Student: What surface does this nanobody cover on its target, a GNAT family acetyltransferase from Glaesserella parasuis?

The target sequence is: MADEQKPIFVYEDENGTVQGYAFCIYQIMQGIPALFDRKVLYIDDLCVDASQRGKKIGEKLYQYMVDFAKANACDSVTLHVWNDNQGAFRFYERLGLEPLKTLMEQKL

The starting binder is: QLQLVESGGGLVQPGGSLRLSCEASGFTSSIKLRGWYRQAPGKQRELVAFINRGGLTLYADSVKGRFTISRDNAKNTVYLQMNSLRPEDTAIYYCAALAREGDGIENYWGKGTPVTVSS

Predicted starting complex, target first:
Amino acid sequence: MADEQKPIFVYEDENGTVQGYAFCIYQIMQGIPALFDRKVLYIDDLCVDASQRGKKIGEKLYQYMVDFAKANACDSVTLHVWNDNQGAFRFYERLGLEPLKTLMEQKL
Amino acid sequence: QLQLVESGGGLVQPGGSLRLSCEASGFTSSIKLRGWYRQAPGKQRELVAFINRGGLTLYADSVKGRFTISRDNAKNTVYLQMNSLRPEDTAIYYCAALAREGDGIENYWGKGTPVTVSS
């Protein structure tokens, strides 16, 4: 049985070669009262083969995931981007994502 | 090098069952998905099923409810249980693995095991 709470997406060429994939997790962000709960599609991992970047595979995968999230009554799509990965950050900004929060760390 | 070896193919009557196995050797820790493709004569290769490291699965619509993918991590083996087989399931079934290597995606294929569904 597939776990519908953690959907897997693949983008493949005409020969079945996978050129991109995403692993997602549905999350319920609790509201108070529970009537205000929010359903979120969290992108845990998204990877596009580097040799295929000019073919907009990442954009196509993301749009498909957004459409999937809407069809499943999600209120938003979220993910994490490391600060030193400015390329990914700009990619997601172009797609319409905005920063939500910042995790602050002091190394000891 | 990652190598994939399939077994379990054969001839079966419509409505019958087969269980395919795929053992992996030459492992890399970067494998993200393992699964099965199939190719019928004169057709393009098509996805049948994938399973990730956490056990989550993806199926082609044509096999949902009839096929089950599973894994045994101790044996480095992935299985495809094929039930309620139909003549249109006749194909060469290829074990597949998807690995992330550096900033790229590497696709690995087995040599294939033939499955024939015929009365």

Tutor: It covers strands bearing the target's hydrophobic Ile8, Val10, Tyr21 and Phe23, plus loops around Val18 and Asp49. All structures and binding effects we discuss are computed, not measured. Numbering runs sequentially along each chain, without an antibody scheme. Each step changes the incumbent, the best design so far.

Student: True or false: the Gly54→Glu variant would outperform the starting binder.

Tutor: True, it is predicted to, and it becomes the incumbent. This CDR2 position gains a negative charge and loses backbone freedom, but neither residue touches the target consistently, so the contacts don't explain the gain.

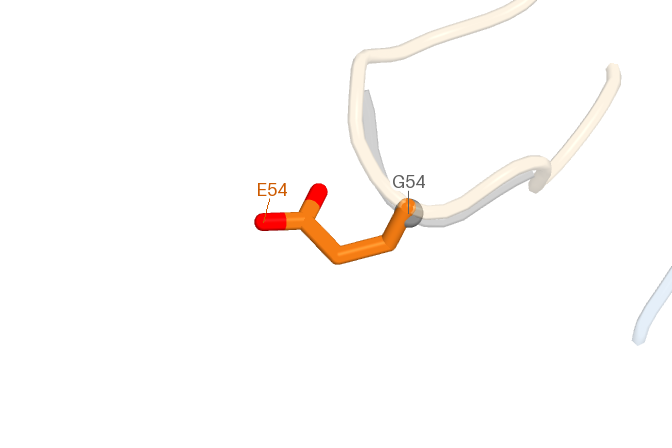
Gly54→Glu, with the old residue gray and the new orange; target residues, blue in close-ups, are too distant to appear here. Here and below, any dashes link polar atoms that lie close in one sampled model; the text goes by what most predictions agree on, which may be fewer bonds.

Student: Is Lys32→Phe/Phe50→Val expected to keep, gain or lose binding?

Tutor: Likely to lose a great deal. In CDR1, Lys32 lies against target Tyr21 and pairs with Asp45, while Phe50 in CDR2 covers target Val10 and Val18. The variant has no reliable pose. Removing the charge or shrinking the hydrophobic cover could each be responsible.

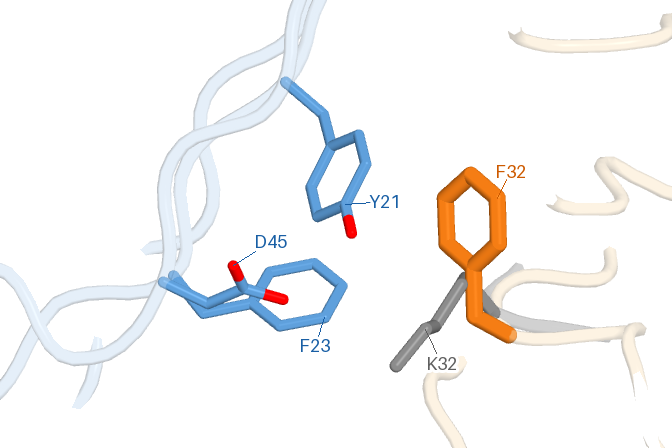
Lys32→Phe with target Tyr21, Phe23 and Asp45.

Student: State whether Asn52→Leu/Leu58→Val is favourable or unfavourable for binding.

Tutor: Strongly unfavourable, as modelled. These CDR2 residues share a patch: Asn52 meets target Ile8 and Phe23, and Leu58 meets target Ile8 and Val10. One loses its polarity and the other its reach, but the variant cannot be placed confidently, so the cause is unclear.

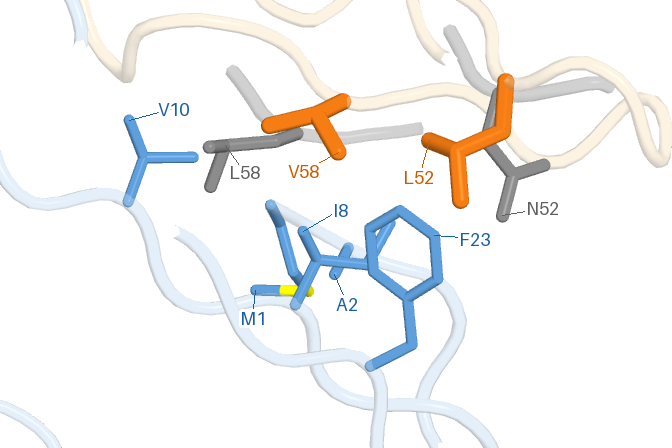
Asn52→Leu/Leu58→Val with target Ile8, Val10 and Phe23.

Student: If we make Ile105→Phe, do we lose affinity?

Tutor: Yes, predicted affinity falls. Ile105 in CDR3 nestles against target Gln19 to Tyr21 and Cys47 to Asp49, with its backbone hydrogen-bonded to Asp49. Phenylalanine also reaches target Val18, but that bond goes, as does binder Asp103's hold on target Ala50. The ring may displace the loop, outweighing a new bond from binder Arg45 to target Asn15's backbone.

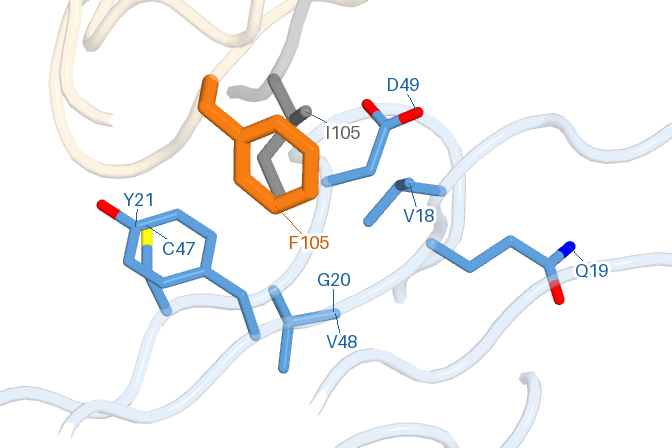
Ile105→Phe with target Val18 to Tyr21 and Cys47 to Asp49.

Student: In what direction, if any, would Leu33→Phe move binding?

Tutor: Sharply downward, by prediction. Leu33 in CDR1 rests on target Ile8 and Phe23, and phenylalanine adds Tyr21. However, binder Phe50, Asn52 and Ile105 lose touch with target Val10, Ile8 and Gly20, respectively. The larger side chain probably props the surfaces apart.

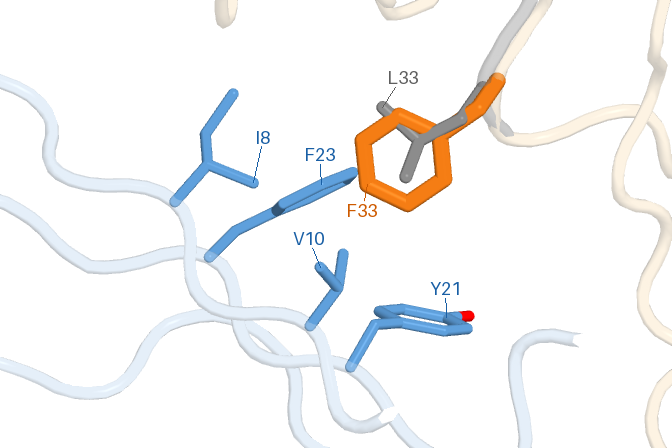
Leu33→Phe with target Ile8, Val10, Tyr21 and Phe23.

Student: Is Leu98→Tyr likely to strengthen binding?

Tutor: No, it is predicted to weaken it greatly. Leu98 in CDR3 sits against target Val18 and Tyr21. No dependable pose emerges with tyrosine, so it is only an inference that a rigid ring with a polar tip fits poorly here.

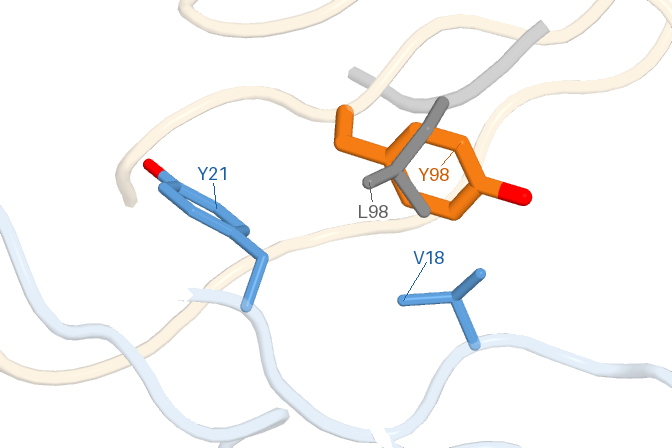
Leu98→Tyr with target Val18 and Tyr21.

Student: True or false: Leu33→Ile would outperform the incumbent.

Tutor: False, it is expected to underperform. The side chain keeps target Phe23 but trades Ile8 for Tyr21. Binder Leu58 also leaves target Val10, and binder Lys32 loses its salt bridge to target Asp45. Size is unchanged, which suggests that the position of the branch matters.

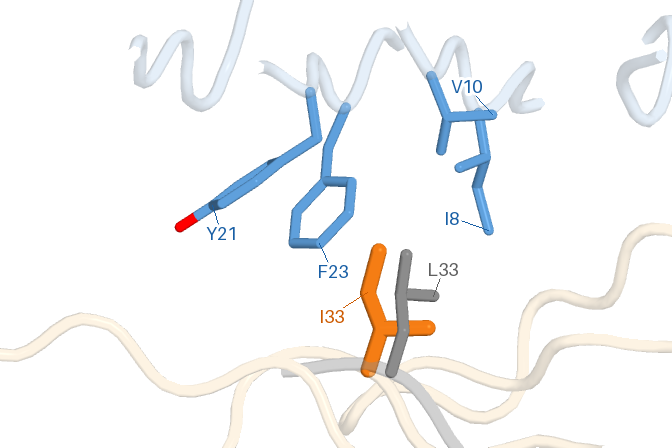
Leu33→Ile with target Ile8, Val10, Tyr21 and Phe23.

Student: Should Leu56→Gln keep, gain or lose binding?

Tutor: It is expected to gain, and joins Glu54 in the incumbent. Leu56 in CDR2 lies against the target's charged Asp3 and Lys6. Gln56 touches target Lys6 and Ile8, hydrogen-bonds to the backbone of Lys6 and Cys24, and bonds to Asp3 through its own backbone. An amide seems to suit this polar edge, even though binder Lys32's salt bridge disappears.

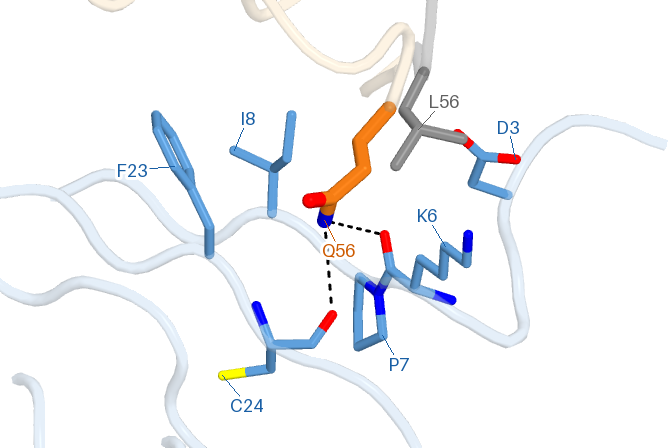
Leu56→Gln with target Asp3, Lys6, Ile8 and Cys24.

Student: Is Leu33→Thr favourable or unfavourable?

Tutor: Very unfavourable in the prediction, with no trustworthy pose. Threonine is shorter and more polar than leucine, so it presumably covers target Ile8 and Phe23 poorly. Taken with phenylalanine and isoleucine, this points to a need for leucine's particular shape.

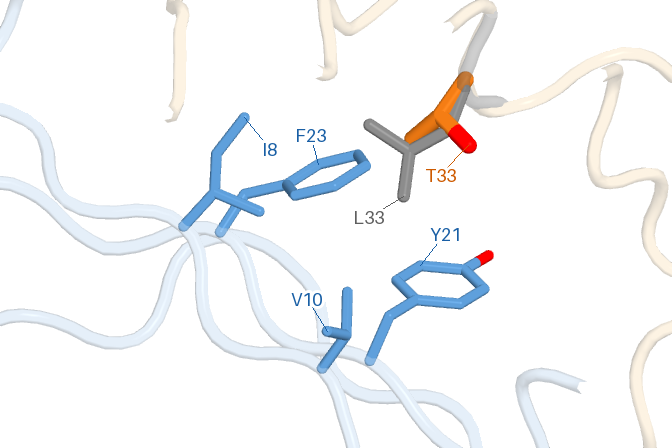
Leu33→Thr, laid onto the earlier design's pose, with target Ile8, Val10, Tyr21 and Phe23.

Student: If we make Leu58→Val alone, do we lose affinity?

Tutor: Yes, computed affinity falls. Leucine spans target Ile8 and Val10, whereas the shorter valine reaches only Ile8. The loss is milder than with Asn52→Leu alongside, hinting that the partner change does harm too, although the incumbent differs between those steps.

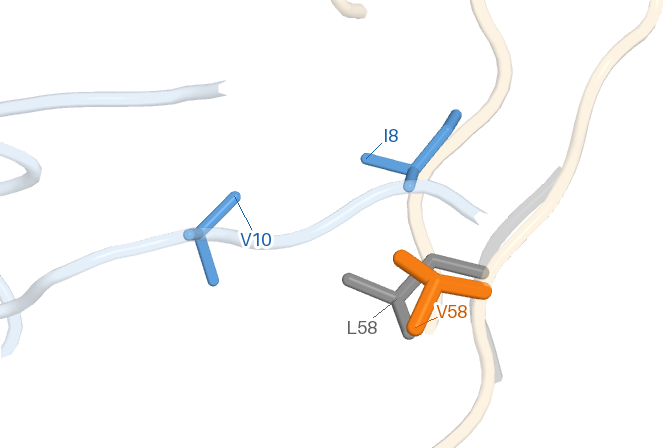
Leu58→Val with target Ile8 and Val10.

Student: Which way, if any, would Tyr59→Phe move binding?

Tutor: Predicted binding stays about where it is, so the incumbent keeps tyrosine. Neither ring makes lasting target contact from this CDR2 position, which may be why the hydroxyl is dispensable. Binder Leu98 picks up target Tyr21 without evident benefit.

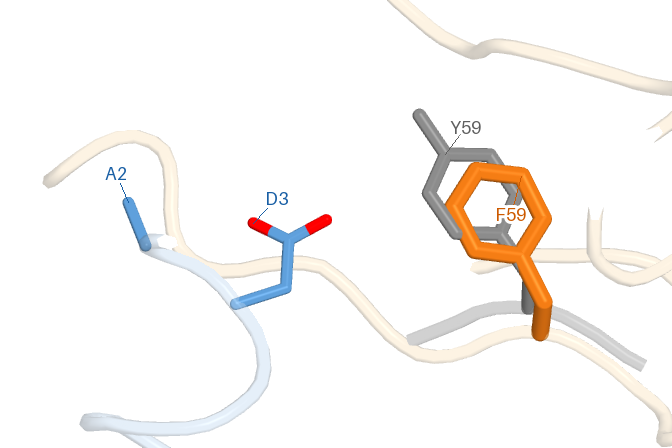
Tyr59→Phe with target Ala2 and Asp3.

Student: Is Asn52→Trp likely to strengthen binding?

Tutor: No, modelled binding is much weaker. Tryptophan extends asparagine's contacts with target Ile8 and Phe23 to Val10 and Tyr21, but the binder shifts. Its Leu33 loses both partners, and its framework Tyr37 loses a hydrogen bond to target Glu12. The big ring appears to crowd out Leu33, and new framework bonds to the target's backbone don't compensate.

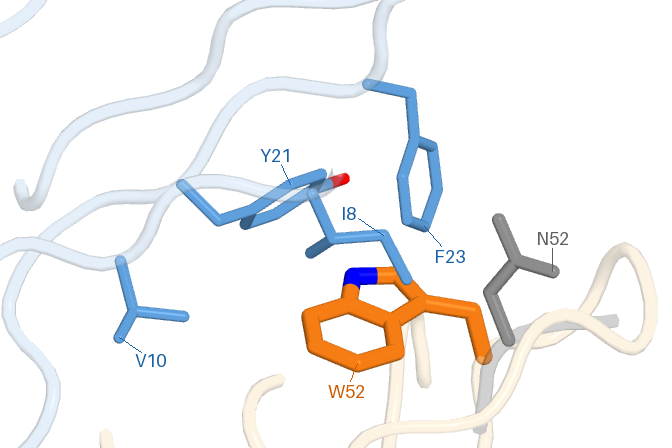
Asn52→Trp with target Ile8, Val10, Tyr21 and Phe23.

Student: True or false: Leu58→Arg/Asn107→Met would bind better than the incumbent.

Tutor: False, it is predicted to bind less well. Arg58 leaves target Val10 and bonds to the backbone of Lys6, Pro7 and Cys24. In CDR3, Met107 still touches target Val18 but lacks asparagine's bond to that residue's backbone and its contact with Thr17. The binder moves, bringing its Glu54 near the like-charged target Asp45. Neither change can be blamed alone.

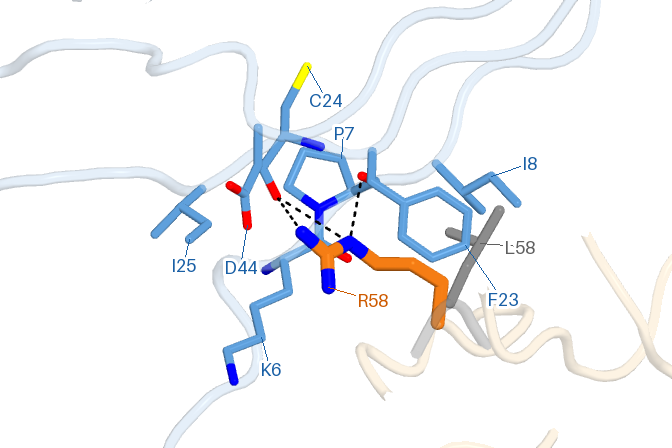
Leu58→Arg, with the old binder laid onto the new pose, beside target Lys6, Pro7, Ile8, Phe23 and Cys24.

Student: Would Asn107→Thr keep, gain or lose binding?

Tutor: It is expected to keep it, and the incumbent stands. Threonine gives up steady contact with target Thr17 and Val18, including the hydrogen bond, while binder Tyr37 and Ile105 lose some packing. The contacts don't explain the tie, but that bond seems dispensable.

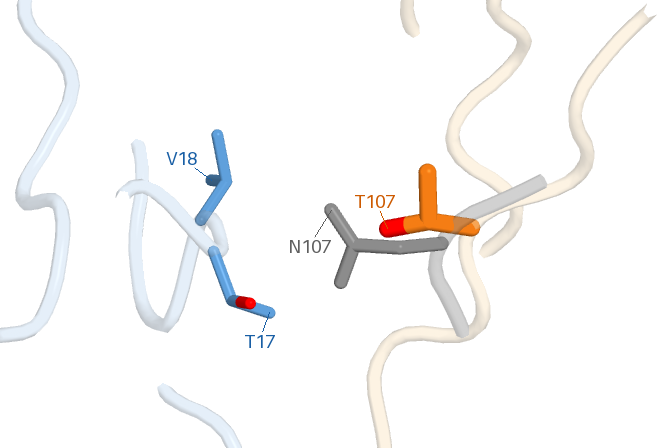
Asn107→Thr with target Thr17 and Val18.

Student: State whether Ile105→Tyr is favourable or unfavourable.

Tutor: Highly unfavourable, as computed. Tyrosine hydrogen-bonds to the backbone of target Gln19, Gly20 and Asp49 but sheds much of isoleucine's packing, including Tyr21 and Val48. Binder Arg100 also loses target Cys47 and its salt bridge to Asp45. As with phenylalanine, a ring seems too bulky here.

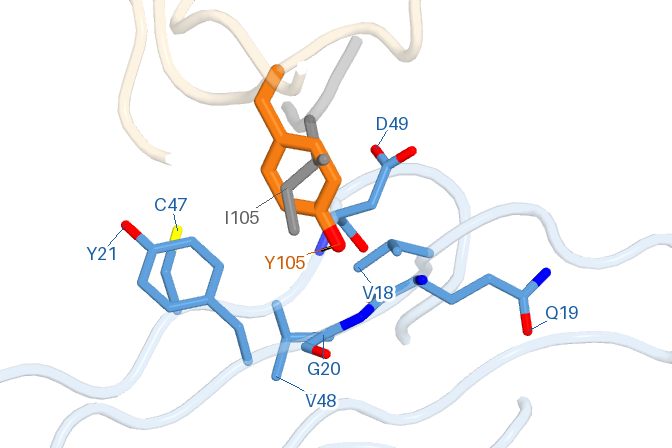
Ile105→Tyr with target Val18 to Tyr21 and Cys47 to Asp49.

Student: If we make Gln56→Asn/Leu98→Ile, do we lose affinity?

Tutor: No, predicted affinity rises, and both changes enter the incumbent. The shorter Asn56 retains only contact with target Lys6, dropping glutamine's hydrogen bonds, while Ile98 meets target Val18 as leucine does. Binder Glu54 now forms a salt bridge with target Lys6, though it also nears the like-charged Asp44. That bridge may help, but neither change can be credited separately.

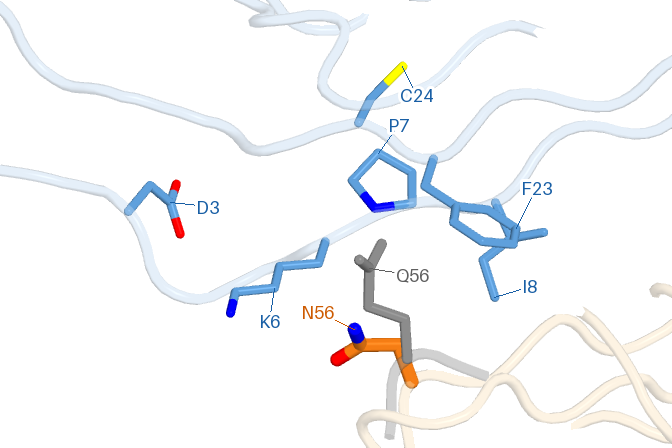
Gln56→Asn with target Asp3, Lys6, Ile8 and Cys24.

Student: In what direction, if any, would Asn107→Lys move binding?

Tutor: Downward, in the model. Lysine keeps target Thr17 but loses Val18, and the binder's framework Trp109 leaves target Gly16. Since threonine gives up Val18 harmlessly, lysine's length or charge is the likelier problem.

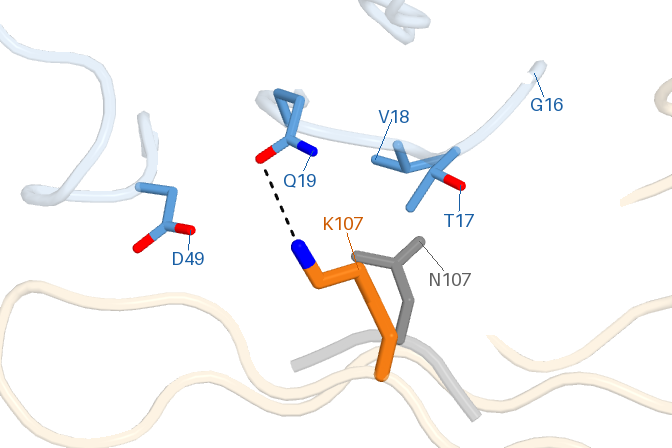
Asn107→Lys with target Gly16, Thr17 and Val18.

Student: Is Leu58→Tyr/Asn107→Leu likely to strengthen binding?

Tutor: No, a large loss is predicted. Tyr58 merely grazes target Ile8 and misses Val10, while Leu107 only brushes target Thr17 and Val18. Binder Phe50 and Trp109 also lose target Val10 and Gly16, respectively. The interface seems to loosen in both regions, with each change's share unknown.

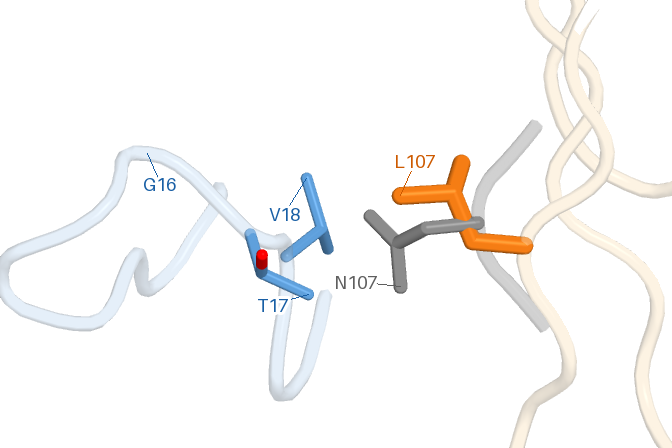
Asn107→Leu with target Gly16, Thr17 and Val18.

Student: True or false: Leu58→Asn would outperform the incumbent.

Tutor: False, it is predicted to fall far short. Asparagine bonds to target Ile8's backbone but gives up leucine's packing against Ile8 and Val10. Though similar in size, a polar amide is probably a poor cover for those hydrophobic side chains.

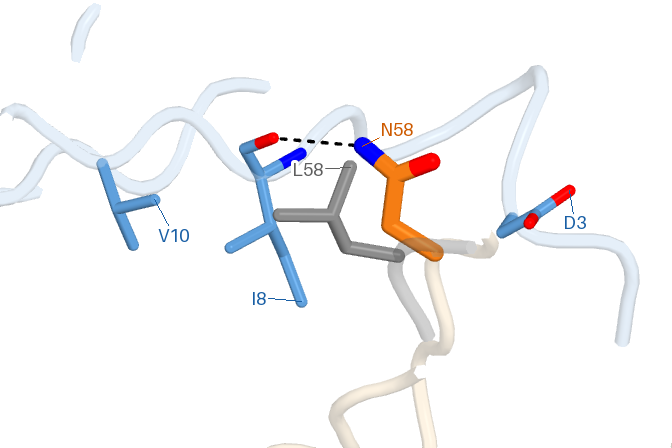
Leu58→Asn with target Asp3, Ile8 and Val10.

Student: Which design ranks highest overall?

Tutor: The one carrying Gly54→Glu/Leu56→Asn/Leu98→Ile. Its predicted binding is far better than the starting binder's, with moderate confidence in the modelled interface.

Its sequence is: QLQLVESGGGLVQPGGSLRLSCEASGFTSSIKLRGWYRQAPGKQRELVAFINREGNTLYADSVKGRFTISRDNAKNTVYLQMNSLRPEDTAIYYCAAIAREGDGIENYWGKGTPVTVSS

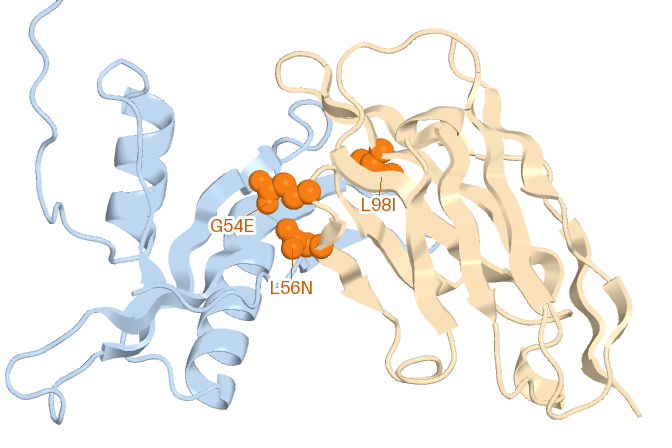
The whole final complex, with the target pale blue, the binder pale orange, and binder Glu54, Asn56 and Ile98 as orange spheres.

Student: What does this target want from a binder?

Tutor: The predictions favour closely fitted aliphatic side chains at the centre: Leu33 on target Ile8 and Phe23, Leu58 across target Ile8 and Val10, isoleucine or leucine at 98 on target Val18, and Ile105 between the target segments around Gly20 and Val48. Binder Phe50 and a compact Asn52 complete that cover. Binder Tyr37 and Arg100 bond to target Glu12 and Asp45, though no step tests them directly.

At the edge near target Lys6, the predictions favour glutamate at binder position 54 and an amide at 56. Position 59 tolerates phenylalanine, and 107 accepts asparagine or threonine but fares worse with lysine. They argue against aromatic rings at 33, 52, 98 and 105, and against shorter or polar residues at 33 and 58. An added contact or hydrogen bond seldom pays when it costs the existing hydrophobic fit.